Engineer: The target is a DUF982 domain-containing protein from Hyphomicrobiales.

Target sequence: MNDVAFSEPIILHLPGIGCRKVATSFEAIECLQNKWPQWARGRSWRSAQSACRDALDGWRGAKAARRSFVKAADRAGLLPGRPRAGAPTWHGQASIDANQVAAGAQ

Starting minibinder sequence: SDLSPAASARAKKETTKIFVRIVTELDKWLDAIEASGGTDREGIEMHEENMVLLKAAYAEFNRLNA

Analyst: All structures and binding changes here are computed predictions rather than measurements.

Engineer: What does mutating the binder's phenylalanine 61 to tyrosine do?

Analyst: The modelled interaction gets stronger, and this mutant becomes the running best. Position 61 is on the binder's second helix, where either ring rests against the target's Phe26. Tyrosine keeps that aromatic pairing and adds a hydroxyl, but no new contact explains the gain.

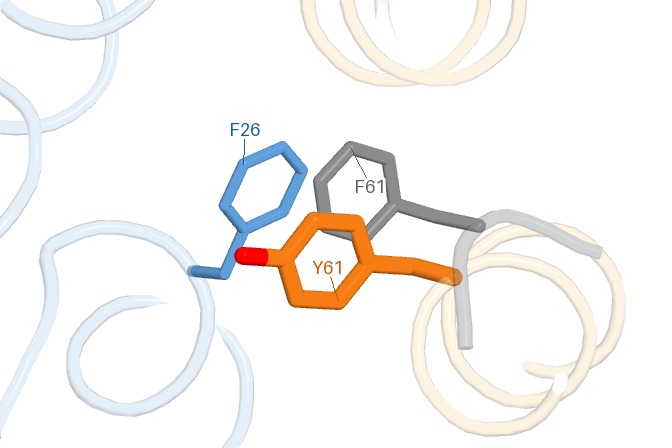
Phenylalanine 61 to tyrosine beside target Phe26, with the old side chain gray, the new one orange and target residues blue. Throughout, dashed lines are the polar contacts of just the one model drawn; the text counts only contacts that most of the models share.

Engineer: With Tyr61 in place, what about valine 20 to aspartate?

Analyst: It makes the modelled interaction far weaker, so valine stays. Val20, on the binder's first helix, sits against the target's Leu56 and Asp57, while the mutant has no reliable predicted placement. A carboxylate is probably costly to bury beside leucine, and Asp57 may repel it.

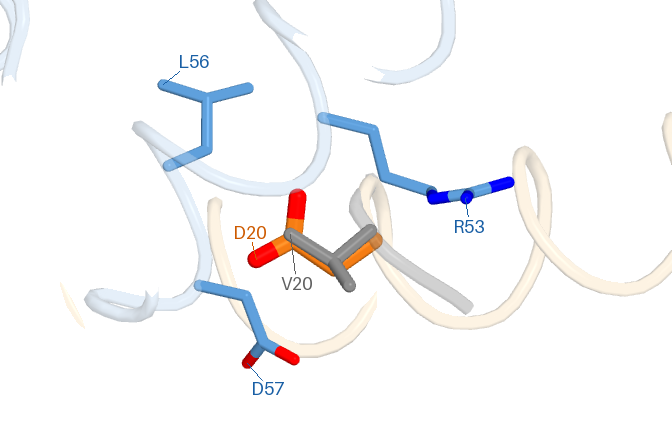
Valine 20 to aspartate, overlaid on the earlier pose, with target Arg53, Leu56 and Asp57.

Engineer: And phenylalanine 19 to glutamate together with tyrosine 61 to arginine?

Analyst: The modelled interaction is much weaker, and neither is kept. The binder's Phe19 reaches from the first helix to the target's Phe26, Ile29 and Leu56, and its Tyr61 also meets Phe26. With both rings replaced, the binding arrangement is uncertain. Charges likely suit this hydrophobic patch poorly, though the two effects can't be separated.

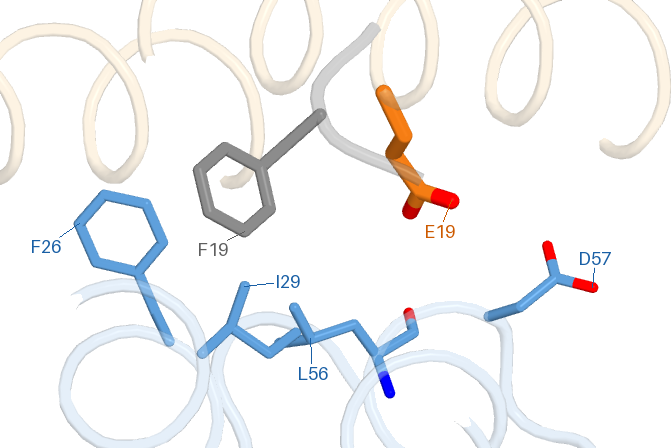
Phenylalanine 19 to glutamate, with target Phe26, Ile29, Leu56 and Asp57.

Engineer: Suppose valine 20 to aspartate comes with lysine 55 to tyrosine?

Analyst: That pair weakens the modelled interaction greatly, and the running best stands. Lys55, on the binder's second helix, only grazes the target's Asn34, and the mutant can't be placed with confidence. Aspartate 20 causes a large loss by itself, so this says little about the tyrosine.

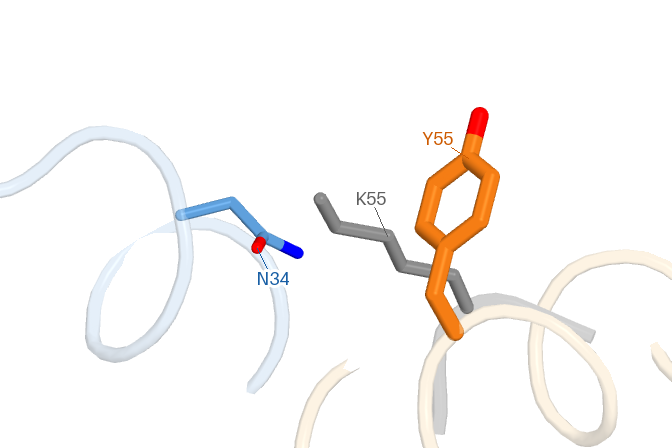
Lysine 55 to tyrosine, overlaid on the earlier pose, near target Asn34.

Engineer: How does glutamate 34 to tryptophan fare?

Analyst: The modelled interaction gets weaker, so glutamate remains. Late in the binder's first helix, Glu34 forms a salt bridge with the target's Arg46. Tryptophan lies against the target's Gly104 instead, which apparently doesn't make up for the lost charge pair.

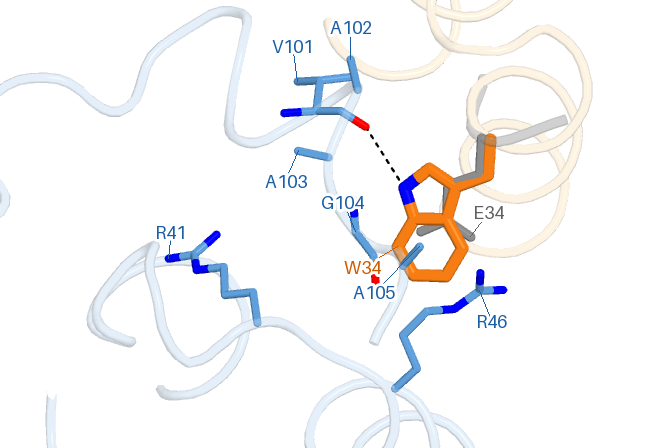
Glutamate 34 to tryptophan, with the old binder overlaid on the new pose, near target Arg46 and Gly104.

Engineer: What about phenylalanine 19 to leucine plus aspartate 31 to threonine?

Analyst: A far weaker modelled interaction results, and the pair is dropped. The binder's Leu19 still touches the target's Phe26 but no longer reaches Ile29 or Leu56. Further along the first helix, Thr31 hydrogen bonds to the target's Arg46 where aspartate made a salt bridge. The binder's Asp27 also loses a salt bridge to target Arg53, and its Tyr58 trades contact with target Glu27 for a hydrogen bond to the backbone of target Glu30. Poorer coverage of the hydrophobic patch is a plausible cause, though this mutant doesn't isolate it.

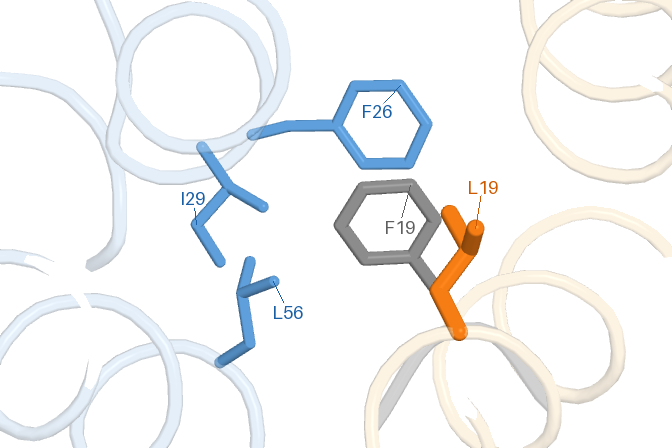
Phenylalanine 19 to leucine, with target Phe26, Ile29 and Leu56.

Engineer: What happens with methionine 51 to lysine?

Analyst: The modelled interaction becomes much weaker, leaving the running best unchanged. Met51, on the binder's second helix, leans on the target's Gln33, and with lysine no dependable complex emerges. A full positive charge may be hard to accommodate there without an acidic partner.

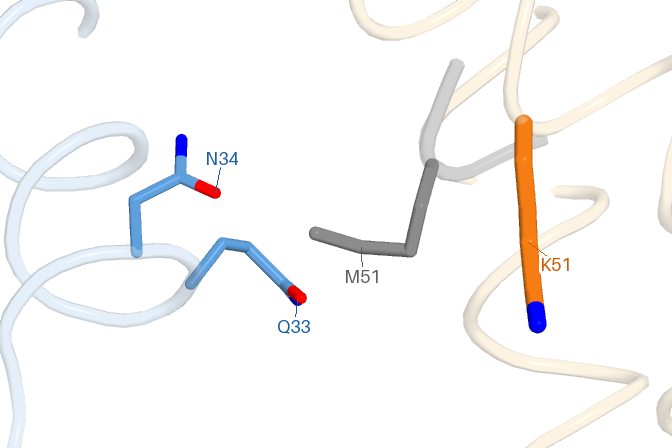
Methionine 51 to lysine, overlaid on the earlier pose, with target Gln33 and Asn34.

Engineer: And aspartate 31 to threonine alone?

Analyst: This strengthens the modelled interaction, and Thr31 joins Tyr61 in the running best. A hydrogen bond replaces the salt bridge to the target's Arg46, and the binder's Asp27 loses its bridge to target Arg53, so the contacts don't readily explain the gain. Perhaps a neutral partner suits an arginine already paired with the binder's Asp27 and Glu34. The result also points to leucine 19 as the problem in the earlier pair.

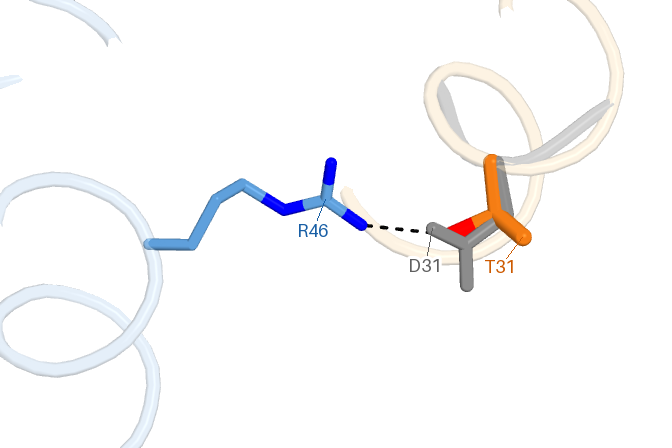
Aspartate 31 to threonine, with the old binder overlaid on the new pose, beside target Arg46.

Engineer: What does glutamate 48 to phenylalanine give?

Analyst: A weaker modelled interaction, so it isn't carried forward. Glu48, on the binder's second helix, just brushes the target's Gly104. Phenylalanine finds no lasting contact, and the binder shifts on the target. The ring may simply have no hydrophobic surface to settle against.

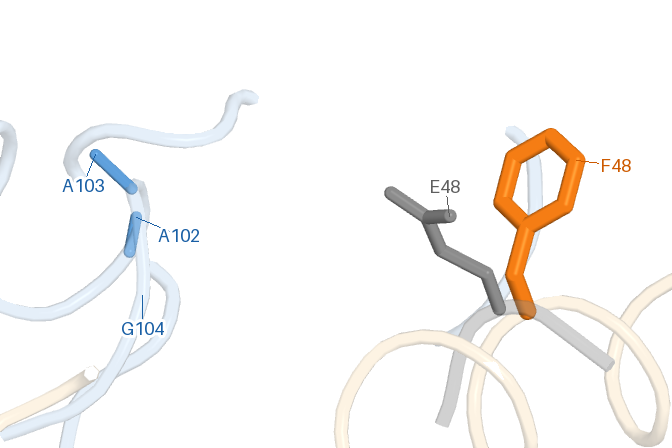
Glutamate 48 to phenylalanine, near target Ala102, Ala103 and Gly104.

Engineer: How about alanine 66 to glutamine?

Analyst: The modelled interaction is essentially unchanged, and the running best keeps alanine. This position ends the binder in a loop, and neither side chain holds a contact with the target, which fits the lack of effect.

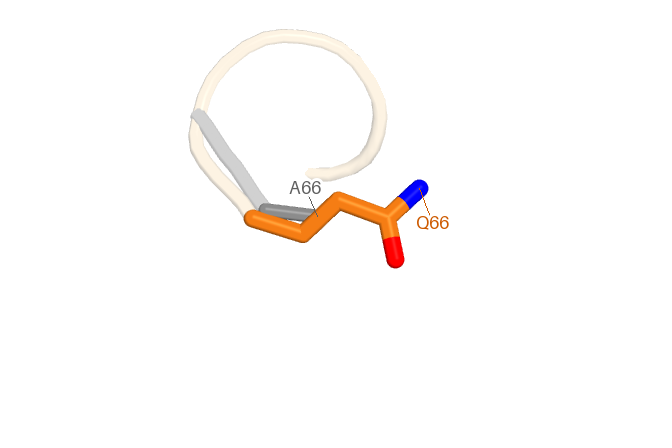
Alanine 66 to glutamine, with no target residue close enough to draw.

Engineer: And aspartate 27 to glutamine with arginine 41 to serine?

Analyst: Together they make the modelled interaction far weaker, and both are set aside. Asp27, on the binder's first helix, forms a salt bridge with the target's Arg46, while the binder's Arg41, on the second helix, has no stable target partner. The mutant's placement is unreliable. Losing the charge pair is a likely cause, but the serine could also affect the binder's own fold.

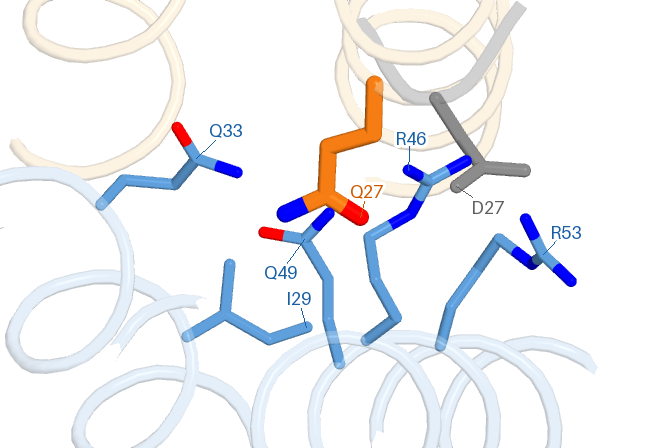
Aspartate 27 to glutamine, overlaid on the earlier pose, with target Arg46, Gln49 and Arg53.

Engineer: What comes of lysine 55 to asparagine?

Analyst: The modelled interaction grows stronger, and Asn55 enters the running best. Lysine has no persistent target contact in the preceding design, whereas asparagine hydrogen bonds to the target's Asn34. A short amide that can both donate and accept hydrogen bonds seems a better match than a long, flexible, charged chain.

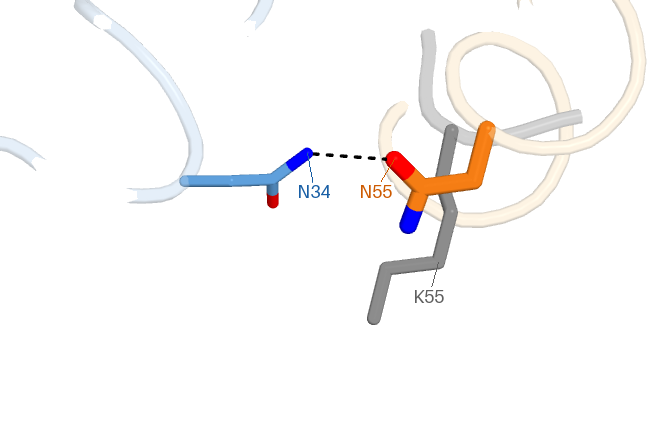
Lysine 55 to asparagine, beside target Asn34.

Engineer: What about isoleucine 33 to leucine?

Analyst: It weakens the modelled interaction, so isoleucine stays. Neither residue at this position on the binder's first helix engages the target consistently, and the contacts leave the loss unexplained.

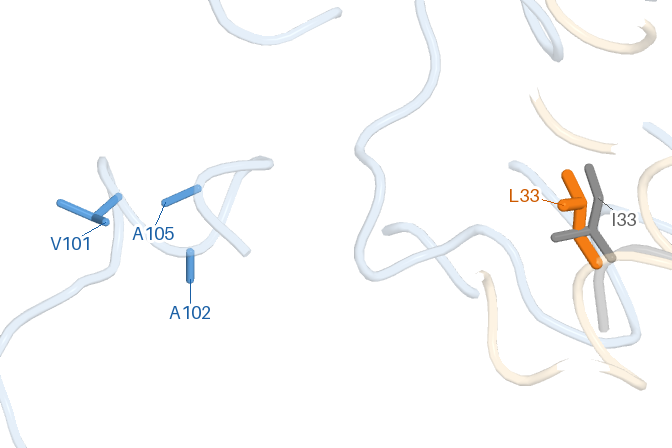
Isoleucine 33 to leucine, near target Val101, Ala102 and Ala105.

Engineer: And leucine 26 to tyrosine?

Analyst: The modelled interaction gets far weaker, and leucine is retained. Leu26, on the binder's first helix, fits against the target's Gln33, but the mutant has no well-defined position on the target. The larger, rigid ring probably lacks room there.

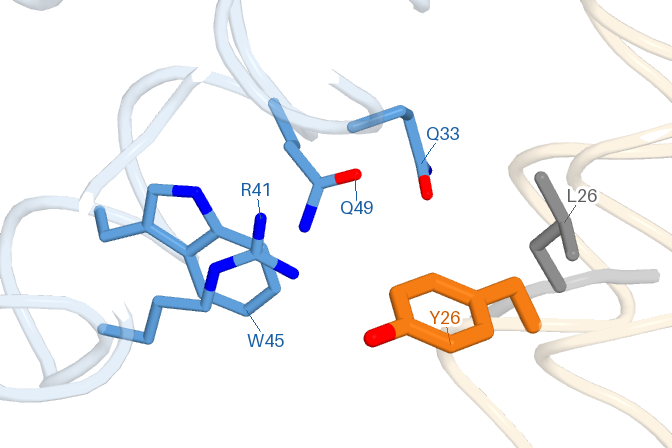
Leucine 26 to tyrosine, with target Gln33, Arg41, Trp45 and Gln49.

Engineer: How do glutamate 34 to glycine and isoleucine 44 to methionine do together?

Analyst: They leave the modelled interaction much weaker, so the running best holds. Glycine removes the binder side chain that pairs with the target's Arg46, and it tends to loosen helices. Ile44, on the binder's second helix, has no regular target contact. The mutant's docking is uncertain. Tryptophan's earlier result at position 34 makes glycine the likelier cause, although methionine may contribute.

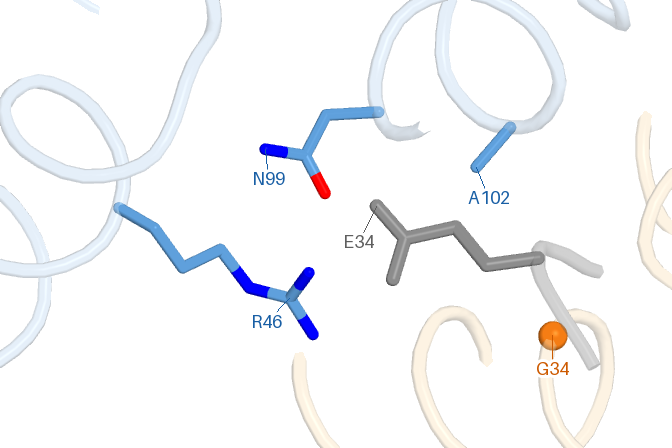
Glutamate 34 to glycine, overlaid on the earlier pose, with target Arg46, Asn99 and Ala102.

Engineer: What about threonine 16 to isoleucine alongside isoleucine 33 to leucine?

Analyst: The modelled interaction comes out weaker, and neither is adopted. At position 16 on the binder's first helix, both side chains touch the target's Phe26 and Leu56, while binder position 33 still lacks a steady partner. Leucine 33 alone also loses ground, so isoleucine 16 doesn't rescue it, and its own effect is unclear.

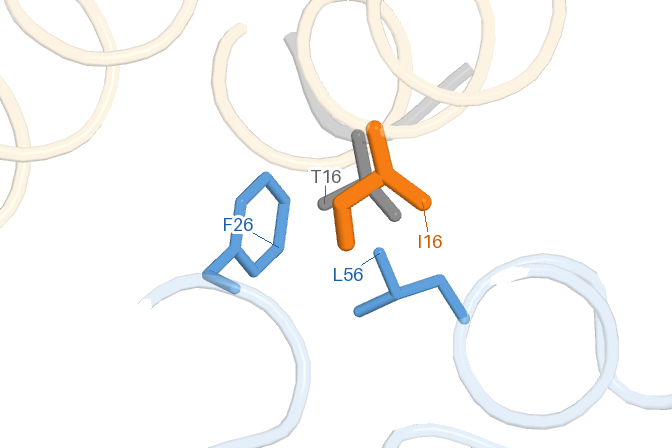
Threonine 16 to isoleucine, with target Phe26 and Leu56.

Engineer: And serine 8 to leucine with methionine 51 to histidine?

Analyst: The modelled interaction gets stronger, and both go into the running best. The binder's His51 keeps methionine's contact with the target's Gln33 and adds a hydrogen bond to its Asn34. Unlike lysine, histidine can hydrogen bond while remaining mostly neutral. Position 8, early in the binder's first helix, has no sustained target contact either way. Histidine is therefore the likelier contributor, but no mutant isolates it.

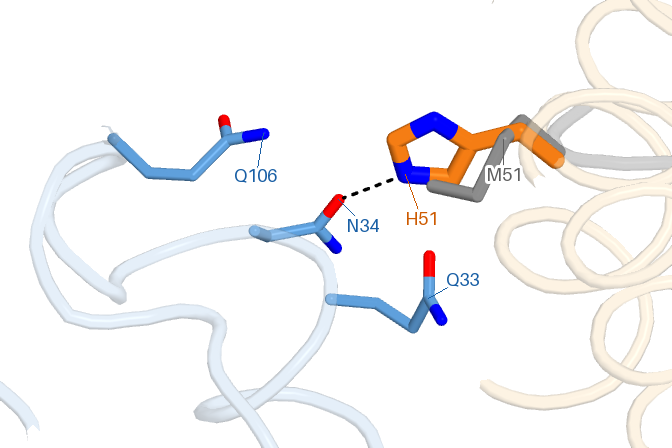
Methionine 51 to histidine, with target Gln33, Asn34 and Gln106.

Engineer: Which design ranks best overall?

Analyst: The one carrying Leu8, Thr31, His51, Asn55 and Tyr61. Its modelled interaction is far stronger than the starting design's, and its interface is predicted with confidence.

Its sequence is: SDLSPAALARAKKETTKIFVRIVTELDKWLTAIEASGGTDREGIEMHEENHVLLNAAYAEYNRLNA

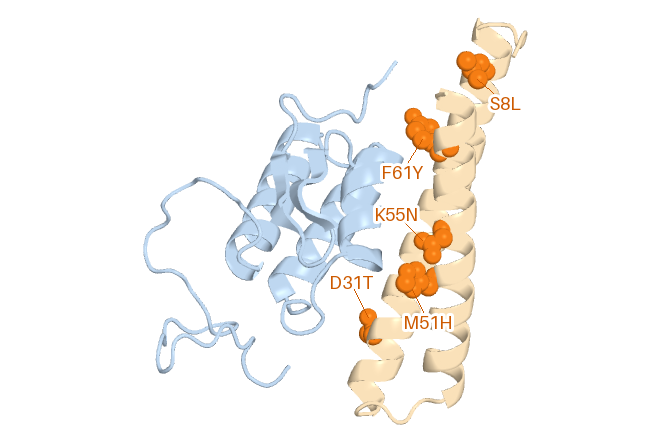
The whole final complex, with the target pale blue, the binder pale orange and side chains that differ from the start as orange spheres.

Engineer: So what does this target want from a binder?

Analyst: The predictions favor uncharged, mostly hydrophobic cover for the target's Phe26, Ile29 and Leu56, supplied by the binder's Thr16, Phe19, Val20, Val23, Leu54, Tyr58 and Tyr61. Phenylalanine appears better than leucine at 19, and tyrosine ranks above phenylalanine at 61.

Around the target's Arg46, they favor acidic side chains at binder positions 27 and 34 and a neutral hydrogen bonder at 31, with the binder's Leu30 lying against target Trp45 and Arg46. At the target's Gln33 and Asn34, they favor leucine at binder position 26 and neutral polar partners, histidine at 51 and asparagine at 55.

They disfavor charges facing the hydrophobic patch, lysine at binder position 51, and bulky aromatics at 26, 34 or 48. They also prefer isoleucine to leucine at binder position 33, so even a conservative change outside the steady contacts can cost predicted binding strength.